The target was a DUF4440 domain-containing protein from Hyphomicrobiales: MYGSDEGQSSNKGEEAFMKSLAVTADKAATGSSAASEADRAKIEGALEAYEAALNASDTDKVMAVFASDGVFMAPNSPSAVGLDAVLGAYNGIFHAIAFDTELHVDEIVQVAADWAFVRTHSAGFVTVNATNDRVADANHELFVFRKDDDAWKIARYSFSSTNPPPR

The starting antibody Fv, numbered sequentially along each chain, was: VH: EVQLLESGGGLVQPGGSLRLSCAASGFDSFAEIEDWVRQAPGKGLEWVSGIITFVNFEVYADSVKGRFTISRDNSKNTLYLQMNSLRAEDTAVYYCTRLEHFPDKKEHVWGQGTTVTVSS VL: DIQMTQSPSSLSASVGDRVTITCQASQDIGKHLNWYQQKPGKAPKLLIYDYKKLSTGVPSRFSGSGSGTDFTFTISSLQPEDIATYYCQQYHYMRTTFGGGTKVEIK

A model of the two together, with the target as the first chain:
């Protein structure tokens, strides 16, 4: 699980060699293990870049991690299809709130040489820019990554809150 | 183009309740904020309540806090205003508005309004 | 809440006249100011967003200027169809607020 260029992950994986479970679909065997490890490191690096872009409210850096045909599916909104729509969505988000959050990888499953999906969870705070209210924020996320020209990009991204709604 | 249509207004006695709805169509854009704004007869525009769409953060004017509840049904793309403990001073035309993000601009879109009359 | 002081509360002018309406915010609102036209029995119609940008389809005789706390709305040549009440709005904060309105009439 742990590689040379990402931090330490939780214990999800070991017993597994085990079991890893039999069906953590991280095996549909995608090629040599060395290639898989290099690709995992690049995917983790892209997620770190995405987290940093969020916390910096930096739309340009968010767009750099998205594939040219990317789709962003935020709650309570239509899907943002393609780079113009994704740009508009993140501009609106960063106008309304500022992130102070951490993204934690739960699993990376490479299903082909150039395709992977990633399940994550996040926790932290958002500041509502219009009121300065600081609000707890927690989500779980599904990313679908595609390798374009040796760079792993977000092709599809969806998330939903793990906080209960206020009463 | 986004179009907003309010409904649910009517005549109600003081202390009564009403639920306003605002149906949105033309779903091609990202709404940052959805609001209710009201206008009493012969008066100016007064903001009532708003919600930040993707985090469900709700804010209320002091005059309605504790009596009104803003919410939305994402499957119908419909905004609601539940109005309880109504008073005569709540009599107004109620508009819904949205701050819409298009790829090249952002603009507030308004509905046509629904009338609420609170009287005995 | 941000107070929006709009002046004048009413005015009367002839067709072709230049009309100016001002709006002052109690705090700096940057560029986050809109101007609306409202005709009797109708919803407000957005004319100017972000203090100076014309909304789609709005005639070029309408314009806006200013920044920070002091904003001006201008009709360069008043037309009969411009009879309405005009409002400014700040949306710098989520608790958006409106000016008191300016009723514009033709002499």
């Amino acid at each position: 699980m742990y590689g040379s260029d990402e931090g330490q992950s939780s214990n999800k994986g070991e017993e597994a060699f085990m079991k890893s479970l039999a069906v953590t679909a991280d095996k549909a065997a995608t090629g040599s293990s060395a290639a898989s490890e290099a690709d995992r490191a690049k995917i983790e690096g892209a997620l770190e870049a995405y987290e940093a872009a969020l916390n910096a409210s930096d739309t340009d850096k968010v767009m750099a991690v998205f594939a040219s045909d990317g789709v962003f599916m935020a709650p309570n909104s239509p899907s943002a299809v393609g780079l113009d729509a994704v740009l508009g969505a993140y501009n609106g988000i960063f106008h309304a709130i500022a992130f102070d959050t951490e993204l934690h990888v739960d699993e990376i499953v490479q299903v082909a040489a150039d395709w992977a999906f990633v399940r994550t969870h996040s926790a932290g705070f958002v500041t509502v820019n219009a009121t300065n209210d600081r609000v707890a924020d927690a989500n779980h996320e599904l990313f679908v990554f595609r390798k374009d020209d040796d760079a792993w990009k977000i092709a599809r991204y969806s998330f939903s809150s793990t906080n209960p709604p206020p009463r | 183009e986004v179009q907003l249509l309010e409904s649910g207004g009517g005549l109600v006695q003081p202390g009564g309740s009403l639920r306003l709805s605002c149906a949105a169509s033309g779903f091609d854009s990202f709404a940052e904020i959805e609001d209710w704004v009201r206008q009493a007869p012969g008066k100016g525009l007064e903001w009532v309540s708003g919600i930040i769409t993707f985090v469900n953060f709700e804010v209320y004017a002091d005059s309605v806090k504790g009596r009104f509840t803003i919410s939305r049904d994402n499957s119908k793309n419909t905004l609601y205003l539940q109005m309880n403990s109504l008073r005569a001073e709540d009599t107004a035309v109620y508009y819904c508005t949205r701050l819409e993000h298009f790829p090249d601009k952002k603009e507030h879109v308004w509905g046509q309004g629904t009338t609420v009359t609170v009287s005995s | 809440d941000i107070q929006m002081t709009q002046s004048p509360s009413s005015l009367s002018a002839s067709v072709g006249d230049r009309v100016t309406i001002t709006c002052q915010a109690s705090q700096d609102i940057g560029k986050h100011l809109n101007w609306y036209q409202q005709k009797p029995g109708k919803a407000p119609k957005l004319l100017i967003y972000d203090y100076k940008k014309l909304s789609t389809g709005v005639p070029s005789r309408f314009s806006g200027s200013g920044s920070g706390t002091d904003f001006t709305f201008t009709i360069s040549s008043l037309q009969p169809e411009d009879i309405a009440t005009y409002y400014c709005q700040q949306y710098h904060y989520m608790r958006t607020t409106f000016g008191g309105g300016t009723k514009v009439e033709i002499k």

All structures and binding effects described here were inferred by computation, and none was observed experimentally.

The first candidate, heavy-chain Ile52Asp/Thr53Ile, came out far behind the starting design in the prediction. In CDR-H2, Ile52 had rested against the target's Val128, and Thr53 had made a backbone hydrogen bond to its Asn76. The variant could not be placed reliably on the target. A charge beside a hydrophobic valine was plausibly costly, though the replacements were not tested apart.

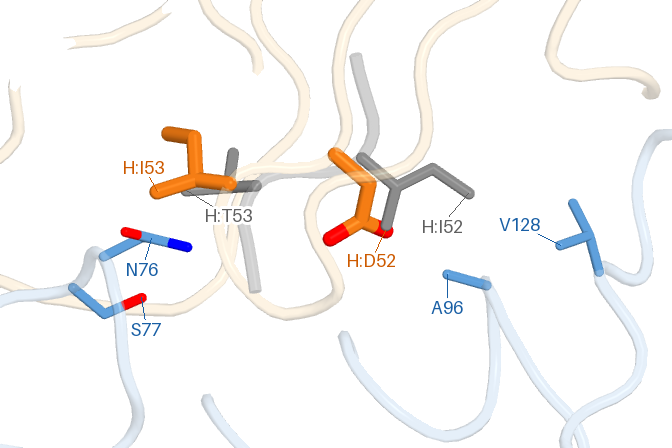
Heavy-chain Ile52Asp/Thr53Ile laid onto the earlier pose, with old side chains in gray, new ones in orange, and target residues including Asn76 and Val128 in blue. Throughout, dashed lines are the polar contacts of just the one model drawn; a bond that most other predictions lack is treated as absent in the text.

Heavy-chain Phe30Gln/Phe57Gln also finished far behind the start. Phe30, in CDR-H1, had lain against the target's Ser77, Ala89, Gly92 and Ile93, while Phe57, in CDR-H2, had covered its Val128, Asp133 and Val135. No dependable complex emerged, suggesting that polar, flexible glutamine was a poor substitute on at least one of these largely nonpolar patches.

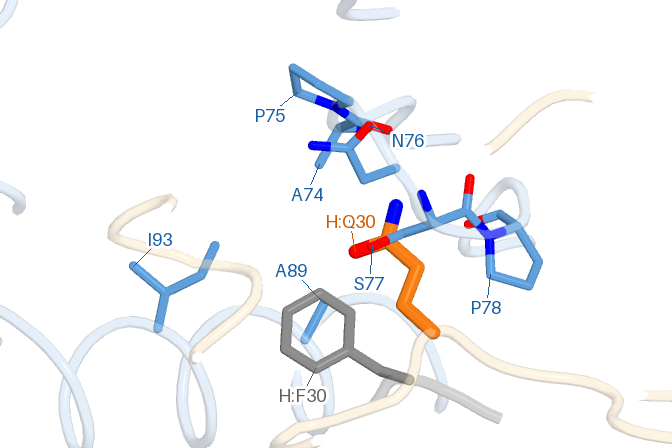
Heavy-chain Phe30Gln laid onto the earlier pose, near target Ser77, Ala89 and Ile93.

With heavy-chain Glu32Ser/Phe57Leu, the prediction put the candidate far behind. Glu32, in CDR-H1, had hydrogen-bonded to the target's His95 and pressed against both that residue and Ala96. Both replacements shortened a contacting side chain, so lost reach was a reasonable explanation, but the modelled arrangement was too uncertain to confirm it.

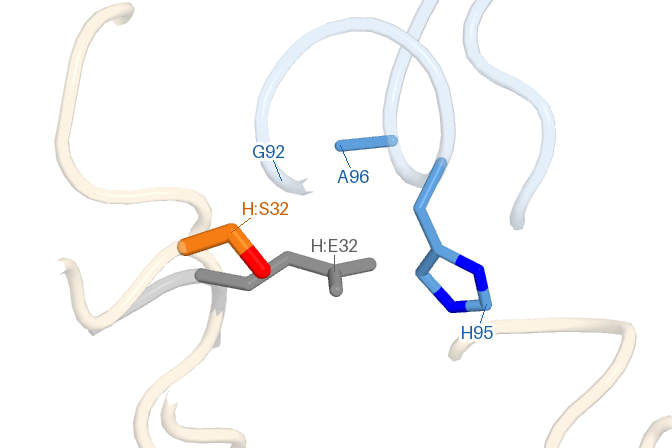
Heavy-chain Glu32Ser beside target Gly92, His95 and Ala96.

Next came heavy-chain Phe27Leu/Glu32Trp, which fell far behind as well. Phe27 had only grazed the target's Pro78, so suspicion rested more on position 32, where a bulky ring replaced the carboxylate that had bonded to target His95. Again there was no trustworthy structure from which to read new contacts.

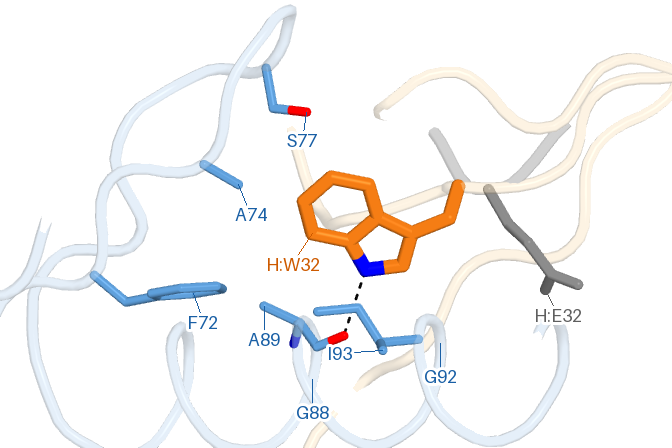
Heavy-chain Glu32Trp with target residues including Phe72, Ala89, Gly92 and Ile93.

Heavy-chain Ala31Val/Phe57Tyr came out far ahead in the prediction and became the current lead, with both replacements carried forward. Tyr57 preserved the ring's contacts with target Val128, Asp133 and Val135 and added hydrogen bonds to Thr131 and Asp133, as suited a hydrophobic patch with a polar rim. Where Ala31 had lacked a stable partner, Val31 made a backbone hydrogen bond to target Ser77. Heavy-chain Phe30 also reached target Ala74, while framework Asn74 stopped leaning on target Asn76. Either replacement, or both, could have supplied the gain.

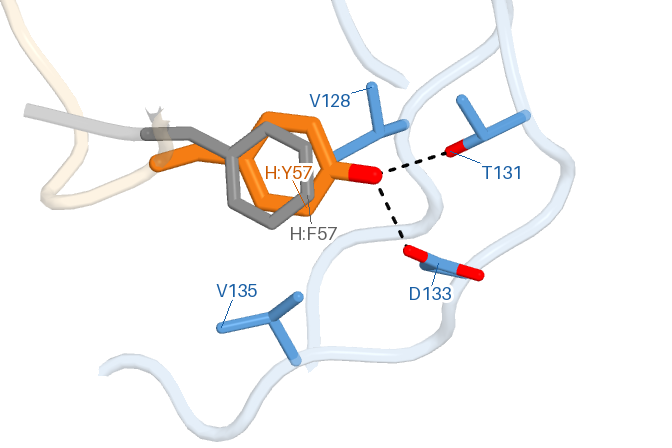
Heavy-chain Phe57Tyr among target Val128, Thr131, Asp133 and Val135.

Pairing heavy-chain Thr53Pro with light-chain Tyr91Leu left the next candidate behind the current lead. Proline, which has no amide hydrogen and constrains the backbone, lost the bond to target Asn76. In CDR-L3, Tyr91 had held target His95 through packing and a backbone hydrogen bond, whereas leucine merely brushed Ala130 and Thr131. The bond from heavy-chain Val31 to target Ser77 also vanished, so the cost may have been spread across the site.

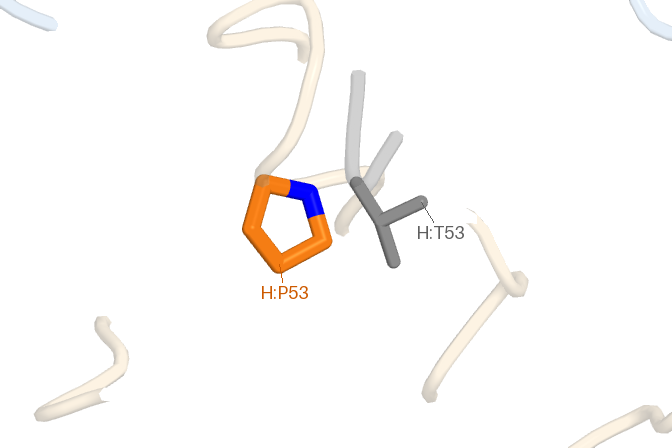
Heavy-chain Thr53Pro, with the old binder laid onto the new pose and no target residue near enough to draw.

Heavy-chain Ser29Leu/His101Ile landed far behind in the prediction. Ser29 had been at the fringe of target Ser77 and Pro78, while His101, in CDR-H3, had sat against Gly88 and Gly92 on the target's helix. Glycines leave a shallow surface that may accept a flat ring better than a branched isoleucine, although without a reliable placement this remained conjecture.

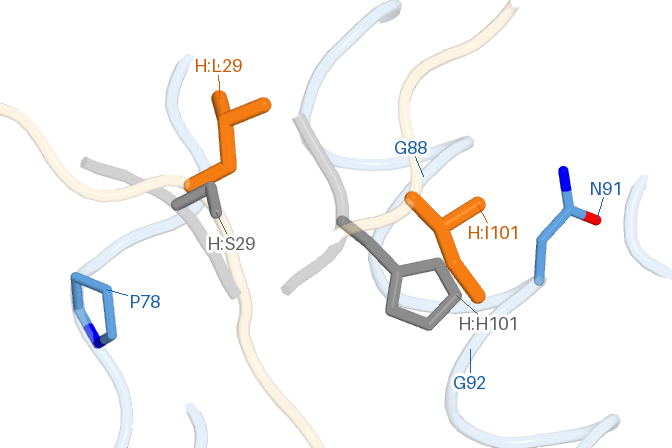
Heavy-chain Ser29Leu/His101Ile with target Pro78, Gly88, Asn91 and Gly92.

Light-chain Tyr91Trp/Tyr93Gly came out about level with the current lead and was not kept. Tryptophan engaged target His95 just as tyrosine had. Glycine gave up most of Tyr93's contact with the target loop at Asn129 and Ala130. Meanwhile, light-chain His92 gained a backbone hydrogen bond to target His95, and heavy-chain Ile52 left target Ala96. Either the ring at 93 mattered little, or gains and losses cancelled.

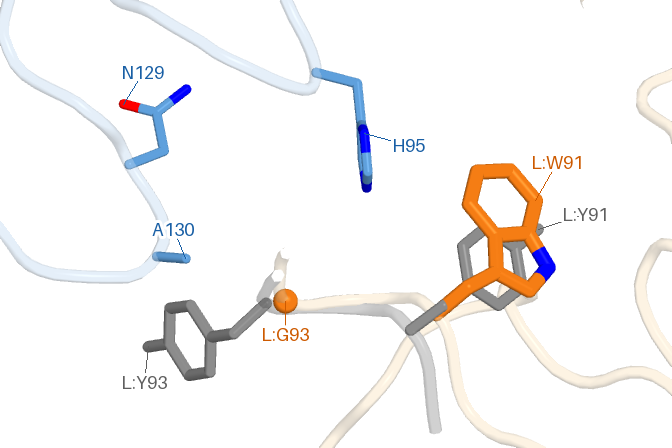
Light-chain Tyr91Trp/Tyr93Gly near target His95, Asn129 and Ala130.

The prediction placed heavy-chain Phe54Leu/Leu99Tyr behind the current lead. In CDR-H2, Phe54 had touched target Ile93, Ala96 and Ile97, and leucine settled instead among Pro75, Ile93 and Phe159, still a hydrophobic setting. In CDR-H3, Leu99 had skimmed target His95, while tyrosine found no lasting partner. Heavy-chain Tyr57 also lost its bond to target Thr131. With contacts both made and broken, neither replacement could be singled out.

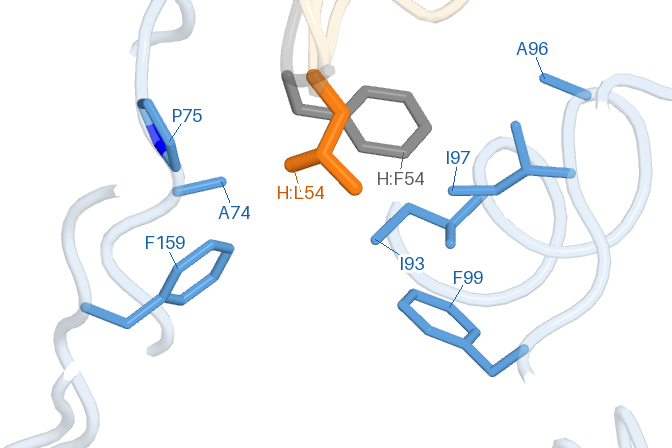
Heavy-chain Phe54Leu amid target Pro75, Ile93, Ala96, Ile97 and Phe159.

Heavy-chain Glu32Asp/Tyr57Trp came out far behind. Aspartate kept the hydrogen bond to target His95 and the contact with Gly92 but, being a carbon shorter, no longer lay against His95 and Ala96. Tryptophan spread over target Val126, Val128, Val135 and Pro166 while forfeiting the bonds to Thr131 and Asp133. Other CDR-H1 contacts with the target's loop dropped away too. Retaining the charge and enlarging the ring apparently did not make up for the lost fit.

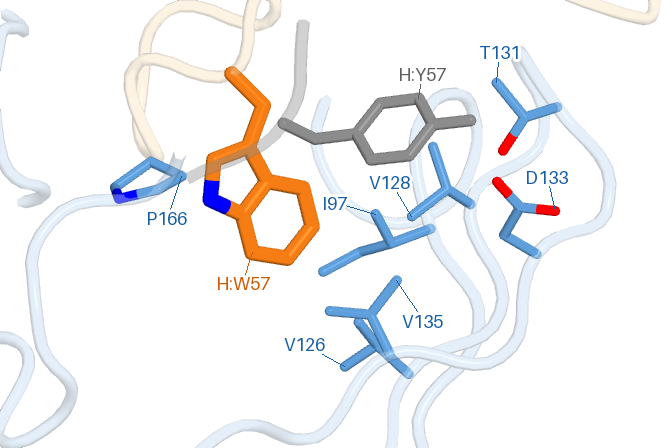
Heavy-chain Tyr57Trp with target residues including Val126, Val128, Thr131, Asp133 and Val135.

Another candidate, heavy-chain Glu32Val/Phe54Leu, ended far behind in the prediction. Valine touched target Gly92 and Ile93, but its side chain could not hydrogen-bond to His95. Leu54 retained only target Ile93, and heavy-chain Phe30 traded target Gly92 for Phe72. Because Leu54 had fared less badly with a different partner, losing the glutamate probably added to the setback.

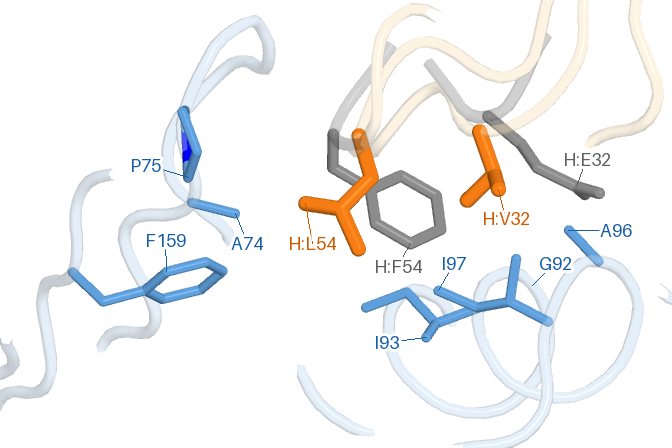
Heavy-chain Glu32Val/Phe54Leu near target Gly92, Ile93, Ala96 and Ile97.

Heavy-chain Thr53Ile/Tyr57Leu fell behind the current lead. Ile53 hardly reached target Asn76, and the backbone bond was gone. Leu57 held on to target Val128 alone, giving up Val135 and the hydrogen bonds to Thr131 and Asp133. Each position had exchanged a hydroxyl-bearing side chain for pure hydrocarbon, which seemed a poorer match for these partly polar surfaces.

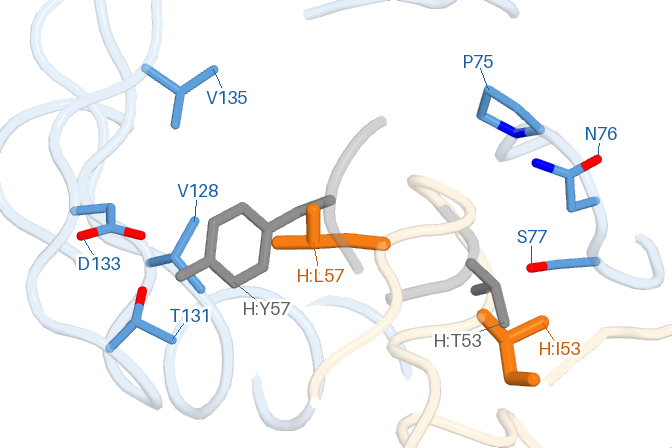
Heavy-chain Thr53Ile/Tyr57Leu with target Asn76, Val128, Thr131, Asp133 and Val135.

For heavy-chain Ser29Thr/Val31Thr, the predicted result was again behind the current lead. Position 29 stayed peripheral, just grazing target Pro78. Thr31, though similar to valine in shape, lacked the backbone bond to target Ser77, and heavy-chain Phe27 and Phe30 lost target Pro78 and Ala74, respectively. CDR-H1 seemed to sit less snugly against that loop.

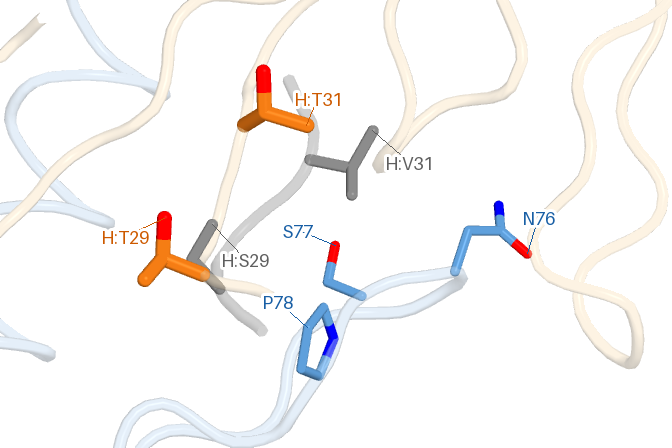
Heavy-chain Ser29Thr/Val31Thr beside target Asn76, Ser77 and Pro78.

Heavy-chain Ile33Tyr/Phe54Leu came out far ahead in the prediction, and both replacements joined the current lead. Leu54 again exchanged target Ala96 and Ile97 for Pro75 and Phe159 while keeping Ile93. In CDR-H1, Ile33 had made no consistent contact, and Tyr33 only brushed target His95. Elsewhere, heavy-chain Thr53 and Val59 settled against target Asn76 and Thr131, and light-chain His92 gained a backbone bond to His95, although heavy-chain Val31 lost its bond to target Ser77 and Ile52 left target Val128.

These contacts did not fully explain so large a gain. Leu54 had made the same ones alongside heavy-chain Tyr99 and finished behind, so its value seemed to depend on its company. Tyr33 may have helped indirectly by shaping the neighbouring loops.

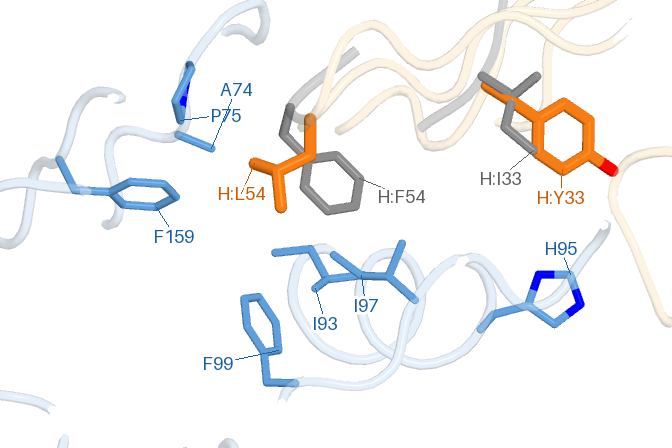
Heavy-chain Ile33Tyr/Phe54Leu with target Pro75, Ile93, His95 and Phe159.

Heavy-chain Asn56Ser with light-chain Tyr91Ser came out behind this new lead. Ser56 formed a hydrogen bond to target Asn76, which asparagine had scarcely reached, and Ser91 kept the backbone bond to target His95. The losses appeared nearby: heavy-chain Leu54 left target Pro75, and light-chain His32 left His95. The larger original side chains may have been supporting their neighbours.

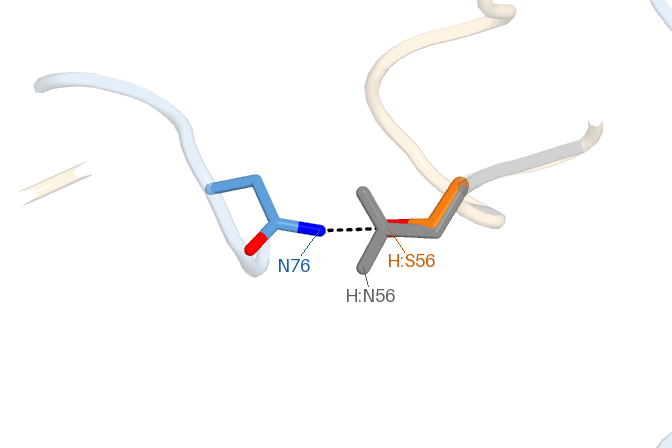
Heavy-chain Asn56Ser next to target Asn76.

Combining heavy-chain Glu32Val with light-chain His32Tyr put the candidate far behind in the prediction. In CDR-L1, tyrosine rested on target His95 as histidine had. The heavy-chain valine kept only target Gly92, losing the hydrogen bond to His95 and the packing against His95 and Ala96, while heavy-chain Phe30 slipped off Gly92. The missing glutamate was the likelier cause.

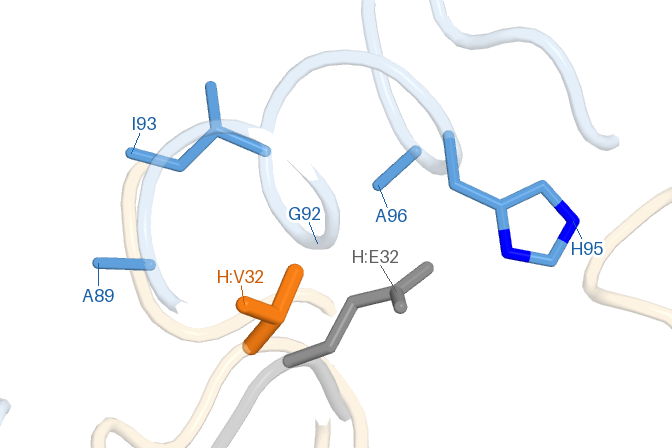
Heavy-chain Glu32Val near target Gly92, Ile93, His95 and Ala96.

The best design overall carried heavy-chain Ala31Val/Ile33Tyr/Phe54Leu/Phe57Tyr and an unchanged light chain. It came out far ahead of the start in the prediction, with a confidently modelled interface, and its sequence was: VH: EVQLLESGGGLVQPGGSLRLSCAASGFDSFVEYEDWVRQAPGKGLEWVSGIITLVNYEVYADSVKGRFTISRDNSKNTLYLQMNSLRAEDTAVYYCTRLEHFPDKKEHVWGQGTTVTVSS VL: DIQMTQSPSSLSASVGDRVTITCQASQDIGKHLNWYQQKPGKAPKLLIYDYKKLSTGVPSRFSGSGSGTDFTFTISSLQPEDIATYYCQQYHYMRTTFGGGTKVEIK

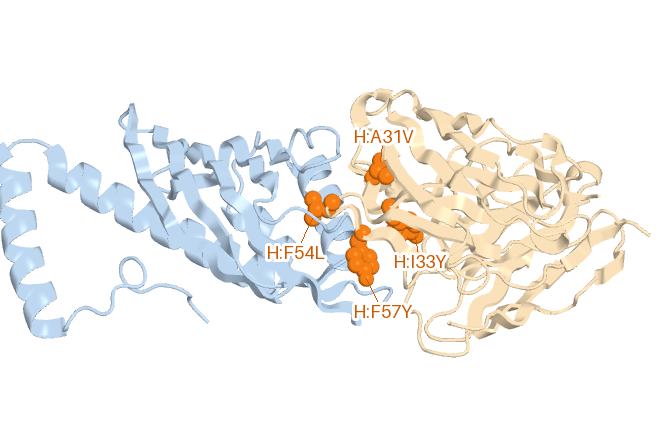
The whole final complex, with the target in pale blue, the binder in pale orange and side chains differing from the start as orange spheres.

The predictions favored a binder that covered the target's helix and surrounded its His95. On the heavy chain, that meant rings at Phe30 and His101 against the helix's small residues, and glutamate at 32, long enough both to pack and to hydrogen-bond. Every candidate that replaced this glutamate fell far behind, though always with a second replacement. Light-chain His32, Tyr91 and His92 completed the contacts around His95, and only an aromatic replacement at 91 appeared in a candidate that held level.

In heavy-chain CDR-H2, the predictions favored tyrosine at 57, offering a ring to target Val128 and Val135 and a hydroxyl to Asp133, and threonine at 53, with its backbone bond to target Asn76. Position 54 suited a hydrophobic side chain near target Ile93, with leucine ahead only alongside heavy-chain Tyr33, just as Val31 was only seen to advance together with Tyr57. They disfavored candidates that put polar or charged groups at heavy-chain 30 or 52, proline or isoleucine at 53, or anything at 32 and 57 that gave up the combination of close packing and hydrogen bonding.